Client: The target is archaeal ribonuclease P protein component 1: MRLREDNIFAHELIGLELVVEESSDPTLQGLHGKVVFESKNMLYVKVDEADRYRIKALPKAIVRLVFTLPDGVRCKVEGKDLIGRPEDRIERIERVMIHGRR

My starting nanobody is: QVQLVESGGALVQPGGSLRLSCAASGFTDNNEARRWYRQAPGKEREWVAGIGYNPSDTSYEDSVKGRFTISRDDARNTVYLQMNSLKPEDTAVYYCAKRNPESDDPDNFYWGQGTQVTVSS

How does it sit?

Consultant: Every structure and binding verdict here comes from computation, not experiment. Numbering runs sequentially along each chain, not by an antibody scheme.

The binder's Arg35 in CDR1 and Arg99 in CDR3 form salt bridges with target Asp48, which binder Ala33 also touches. In CDR2, Asp57 and Ser59 lie against the target loop around Ala50. Binder Glu32 and Tyr53 meet target His32, while binder Pro101 and Glu102 engage target Lys34. The target has its own Tyr53, which rests against binder Arg99 and Pro106.

Client: Pick the word for binding after Asp29Phe: stronger or weaker?

Consultant: Stronger, as predicted, so this becomes the running best. The CDR1 aspartate only grazes target Glu17, whereas phenylalanine lies against target Val19 and His32. Trading a charge near another acid for a ring on a partly nonpolar strand surface plausibly helps. The pose also shifts: binder Tyr53 leaves target His32 and hydrogen-bonds to the backbone of target Thr27.

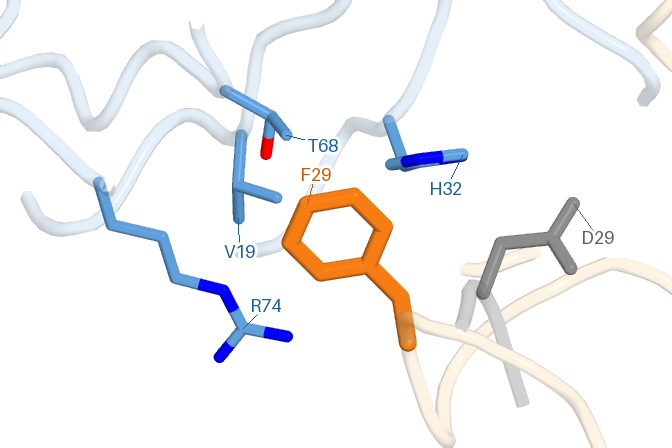
Asp29Phe near target Val19, His32 and Arg74, with the old side chain gray, the new one orange and target residues blue. Throughout, dashed lines are the polar contacts of just the one model drawn; the text goes by what most predictions agree on, which may be fewer bonds.

Client: Would you estimate that Arg99Met improves, impairs or maintains binding?

Consultant: It likely impairs binding greatly. This CDR3 arginine pairs with target Asp48 and leans on target Tyr53; with methionine, no reliable pose emerges. Methionine is long and flexible but neutral, which suggests the charge matters.

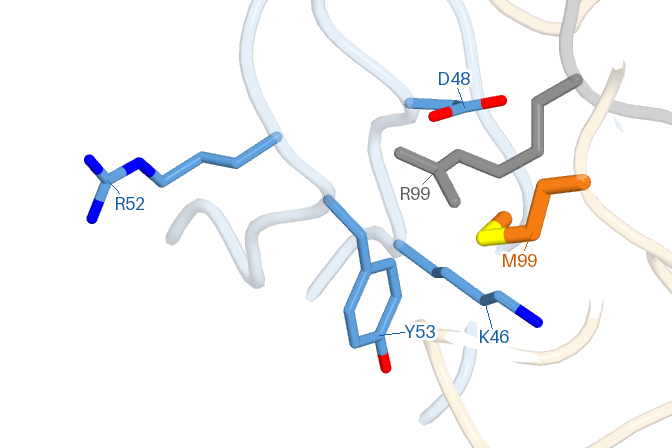
Arg99Met beside target Lys46, Asp48, Arg52 and Tyr53.

Client: Does Arg99Tyr strengthen the binder's hold?

Consultant: No, predicted binding gets far weaker, and the binder cannot be placed with confidence. Tyrosine could in principle stack on target Tyr53 or donate a hydrogen bond, but it cannot replace the salt bridge to target Asp48.

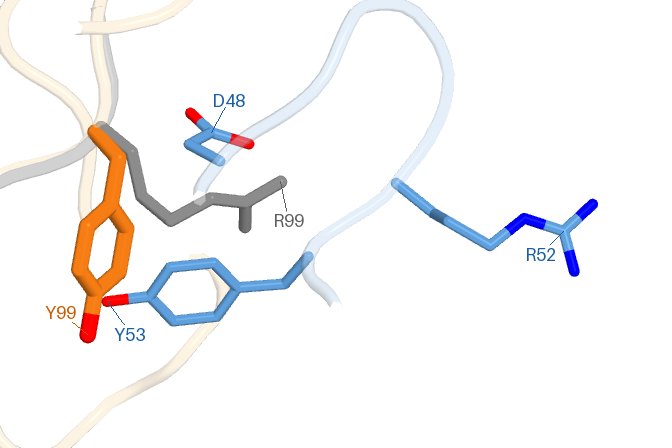
Arg99Tyr with target Asp48, Arg52 and Tyr53.

Client: Stronger or weaker with Glu102Leu?

Consultant: Stronger in the prediction, and the swap is carried forward. In the running best, this CDR3 glutamate no longer has a steady partner, while leucine makes a backbone hydrogen bond with target Lys34. Binder Trp47 and Ser59 also gain contacts with target Asp51. Since leucine's side chain cannot hydrogen-bond, the benefit may lie in how the loop settles.

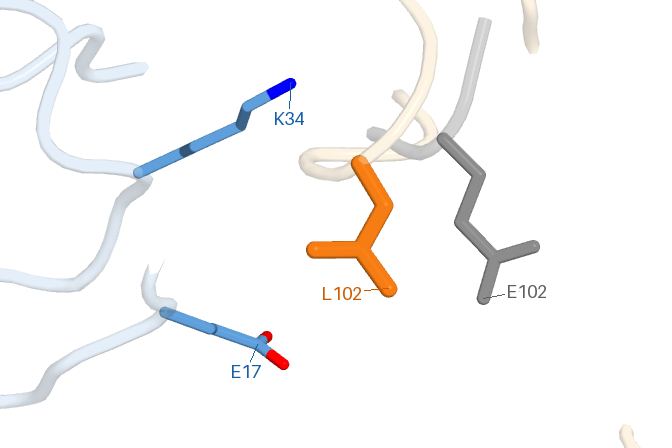
Glu102Leu near target Glu17 and Lys34.

Client: What is your estimate for Phe29Leu, Arg35Lys and Asp104Glu together?

Consultant: They likely maintain binding, so the running best stays. Leu29 keeps target Val19 and His32 but lacks the ring's current reach to Glu17 and Arg74. Lys35 preserves the salt bridge to target Asp48, while Glu104 in CDR3 loses aspartate's bridge to target Lys34. Each swap keeps its broad chemical character, which may explain why the set is tolerated.

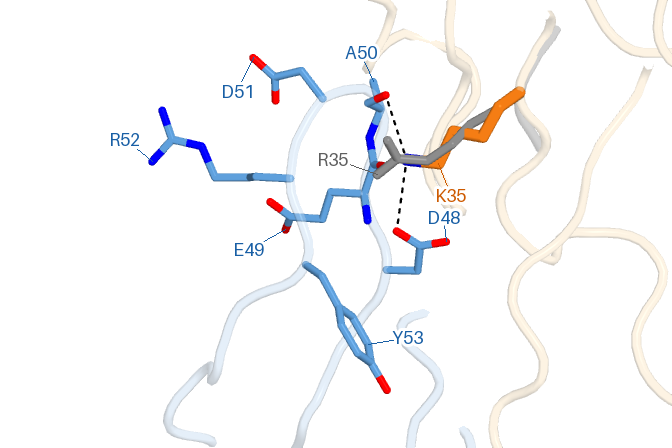
Arg35Lys beside the target stretch from Asp48 to Tyr53.

Client: Does Ala33Lys tighten the hold?

Consultant: No, modelled binding is far weaker, with no dependable pose. The small CDR1 alanine fits against target Asp48 and Glu49. Lysine looks attractive beside those acids, but there is probably too little room for it.

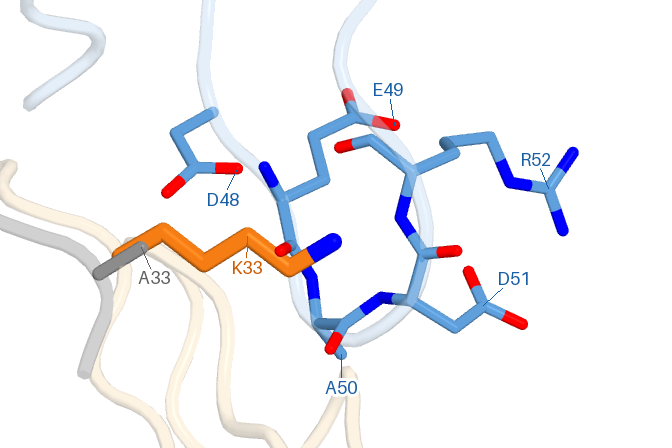
Ala33Lys with target Asp48, Glu49, Ala50 and Asp51.

Client: Which word fits Phe29Met, Pro101Ile and Leu102Thr: stronger or weaker?

Consultant: Stronger, by prediction, and all three enter the running best. In CDR3, proline touches target His32; isoleucine also reaches target Gly33 and Tyr53 and makes a backbone hydrogen bond with Lys46. Thr102 retains the backbone bond with target Lys34. Against that, Met29 keeps only target Val19, and binder Asp104 loses its salt bridge. Isoleucine's broader fit may outweigh those losses, but this step isolates no single swap.

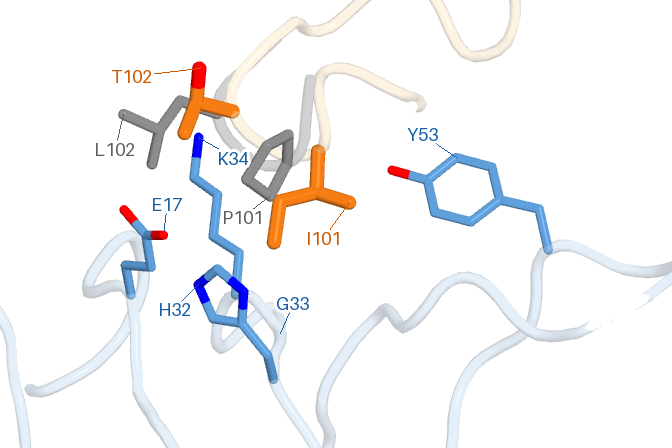
Pro101Ile and Leu102Thr near target His32, Gly33, Lys34 and Tyr53.

Client: Should Tyr53Trp on the binder improve, impair or maintain binding?

Consultant: It likely impairs it. This CDR2 tyrosine lies along target Gln29, Gly30, Leu31 and Val47, hydrogen-bonding to Lys56 and the Thr27 backbone. Tryptophan keeps that packing and adds target Leu28, but loses the hydrogen bonds. Extra surface apparently cannot make up for the hydroxyl.

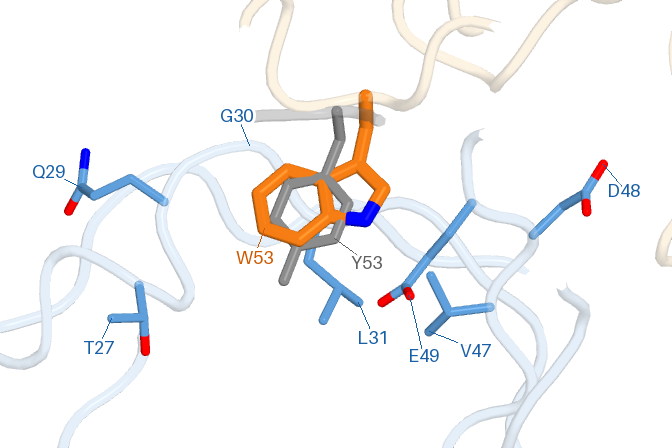
Binder Tyr53Trp against target Thr27, Gln29, Gly30, Leu31 and Val47.

Client: Do Gly52Glu, Arg99Leu and Ile101Leu strengthen the grip?

Consultant: No, it is predicted to be much weaker, and no convincing pose forms. Leu99 cannot form a salt bridge with target Asp48. Glu52 puts an acid where CDR2's glycine skims target Glu49 and Ala50, and Leu101 reshapes a side chain that fits against target His32 and Tyr53. Any of these could contribute.

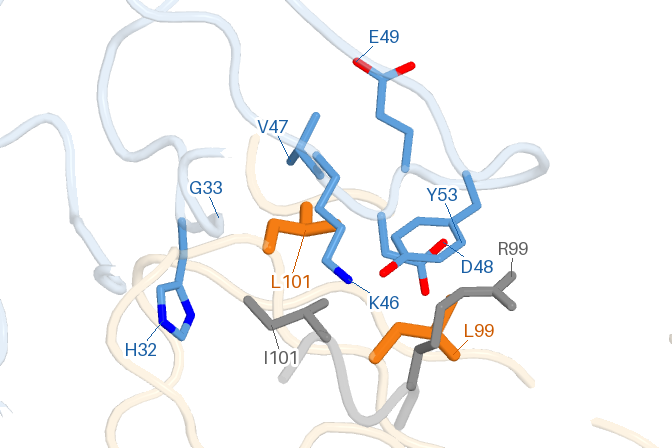
Ile101Leu and Arg99Leu with target His32, Gly33, Asp48 and Tyr53.

Client: And Arg99Phe alone: stronger or weaker?

Consultant: Far weaker in the prediction, with the binder's placement uncertain. Phenylalanine offers a flat face for target Tyr53 but no charge for target Asp48. As with tyrosine, a ring seems a poor substitute for the ion pair.

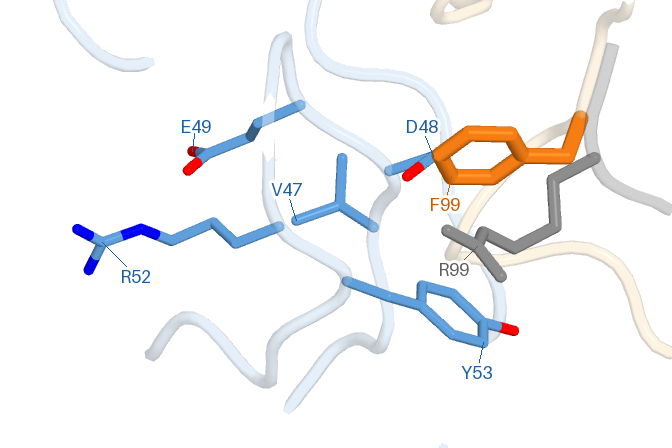
Arg99Phe near target Val47, Asp48, Arg52 and Tyr53.

Client: How do you expect binder Tyr53Leu to affect binding?

Consultant: It likely impairs it severely. Leucine touches only target Gly30, giving up tyrosine's hydrogen bonds and wider packing. Binder Ile101 also loses target Tyr53, though binder Thr28 gains a hydrogen bond to target Arg74. Taken with tryptophan's smaller setback, this suggests both ring and hydroxyl matter.

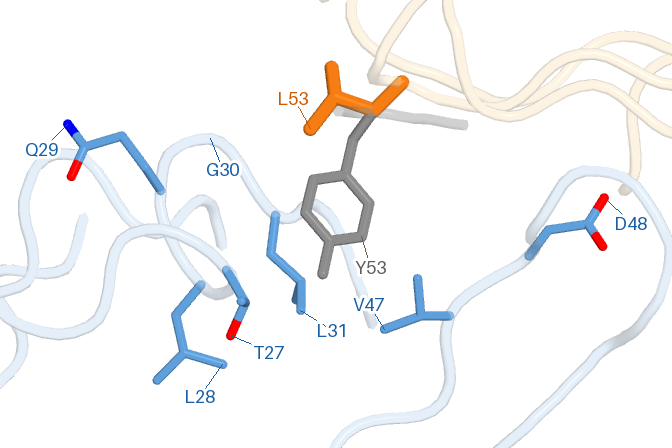
Binder Tyr53Leu beside target Thr27 through Leu31 and Val47.

Client: Does Arg99Val give a firmer hold?

Consultant: No, computed binding falls sharply, without a trustworthy pose. Short, branched valine lacks the charge that pairs with target Asp48, and probably the reach to lie along target Tyr53 as arginine does.

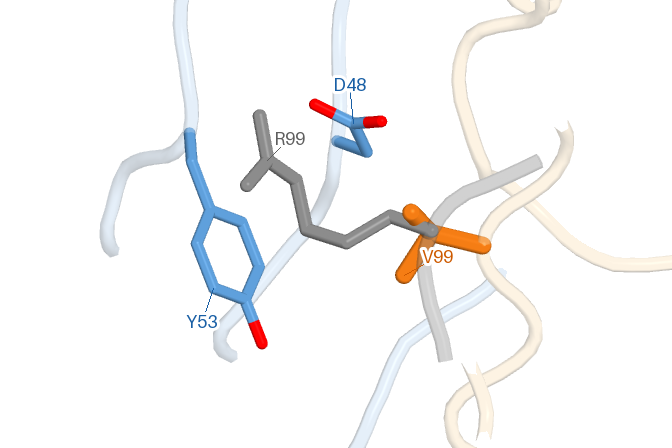
Arg99Val with target Asp48 and Tyr53.

Client: Stronger or weaker for Phe27Leu, Ala33His and Ile101Gln?

Consultant: Much weaker, as modelled, and no pose is clear enough to read contacts from. Phe27 in CDR1 only brushes target Arg74. Histidine may crowd alanine's spot by target Asp48 and Glu49, while glutamine puts a polar group where isoleucine meets target His32, Gly33 and Tyr53. Their effects cannot be separated.

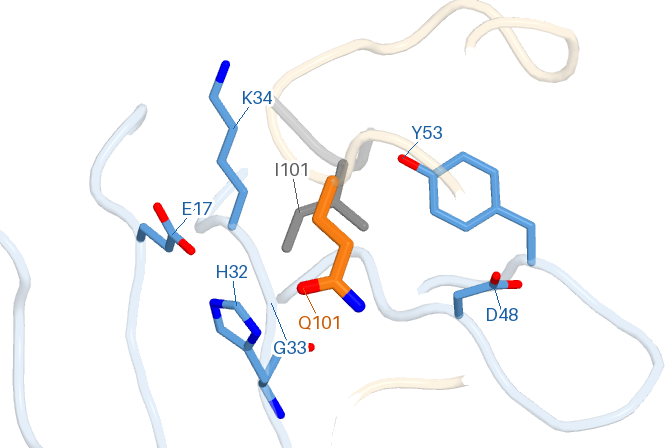
Ile101Gln near target His32, Gly33, Lys34 and Tyr53.

Client: Would Arg35Phe, Thr58Trp and Arg99Phe improve, impair or maintain binding?

Consultant: They likely impair it heavily, leaving no credible pose. Both arginines that pair with target Asp48 are gone, and a bulky ring replaces a CDR2 threonine that hardly reaches target Ala50. Arg99Phe causes a large drop alone, so this says little about the other swaps.

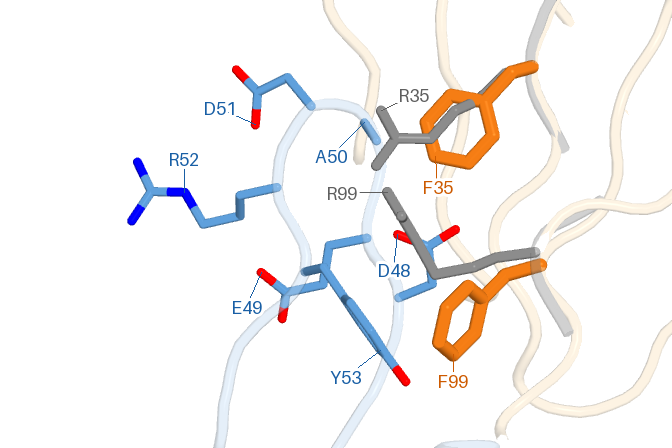
Arg35Phe and Arg99Phe beside target Asp48 through Tyr53.

Client: Does Gly52Phe strengthen the interaction?

Consultant: No, predicted binding gets far weaker. The ring does press against target Glu49 and Ala50, which glycine scarcely contacts, but the pose shifts. Binder Ala33 loses target Glu49, and binder Arg35 loses its hold on target Asp51 and the Glu49 backbone. Glycine probably leaves the room this target loop needs.

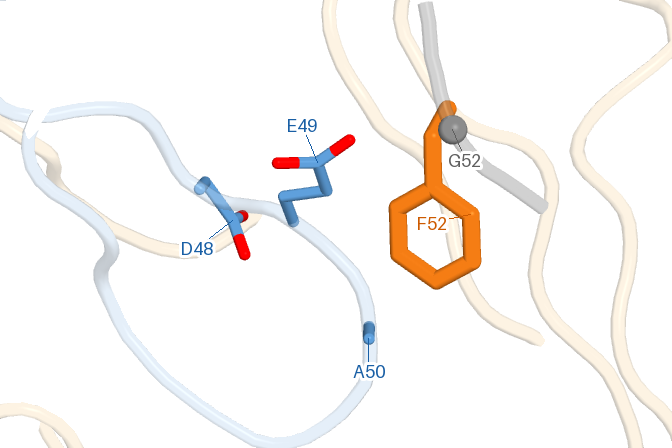
Gly52Phe with target Asp48, Glu49 and Ala50.

Client: Pick a word for Asp57Ile, Thr58His and Arg99Ser: stronger or weaker?

Consultant: Weaker, by a wide predicted margin. Ser99 hydrogen-bonds to target Asp48, but without arginine's salt bridge or packing on target Tyr53. Ile57 touches target Glu49 and removes a like-charge pairing there, yet loses the hydrogen bond to the target's Ala50 backbone. His58 finds no steady partner. The lost arginine is a plausible cause, though it is not isolated here.

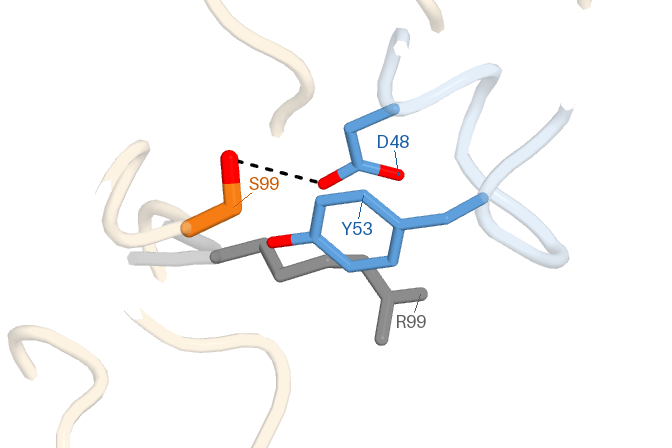
Arg99Ser near target Asp48 and Tyr53.

Client: What is your estimate for Gly50Phe?

Consultant: It likely impairs binding greatly. This CDR2 glycine sits at the edge of target Ala50, and phenylalanine rests on both Glu49 and Ala50. Binder Ile101 gains some packing, but binder Ala33 loses target Glu49, and binder Arg35 trades its contacts with target Asp51 and Arg52 for a bond to the Ala50 backbone. The added bulk seems to disturb the neighbouring fit.

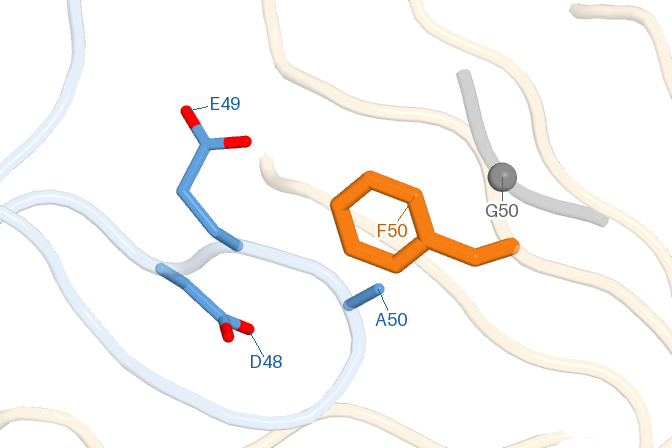
Gly50Phe beside target Asp48, Glu49 and Ala50.

Client: Which design ranks best overall?

Consultant: The one from step seven, carrying Asp29Met, Pro101Ile and Glu102Thr relative to the start. Its predicted binding is far better than the starting design's, with moderate confidence in the interface.

Its sequence is: QVQLVESGGALVQPGGSLRLSCAASGFTMNNEARRWYRQAPGKEREWVAGIGYNPSDTSYEDSVKGRFTISRDDARNTVYLQMNSLKPEDTAVYYCAKRNITSDDPDNFYWGQGTQVTVSS

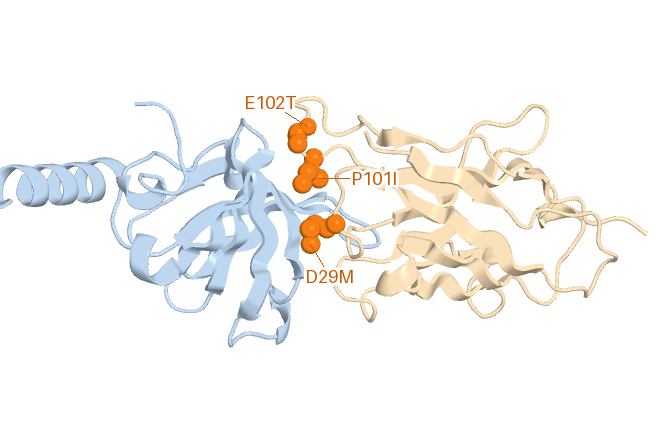
The whole final complex, target pale blue and binder pale orange, with the side chains from Asp29Met, Pro101Ile and Glu102Thr as orange spheres.

Client: What does this target want from a binder?

Consultant: The predictions favor positive charges around target Asp48: arginine at binder position 99, and arginine at 35, where lysine is tolerated in one combination. At binder position 53 they favor tyrosine, whose ring covers the target around Gly30 while it hydrogen-bonds to Thr27 and Lys56.

Along the target's strands, they favor a hydrophobic residue at binder position 29, facing target Val19. The best combination also has Ile101 against target His32, Gly33 and Tyr53, and an uncharged residue at 102 that makes a backbone bond with target Lys34.

They disfavor neutral replacements for binder Arg99, tryptophan or leucine in place of binder Tyr53, and bulk at binder Ala33, Gly50 or Gly52. Keeping those three small appears to let the target's Asp48 and the loop after it settle against the arginines.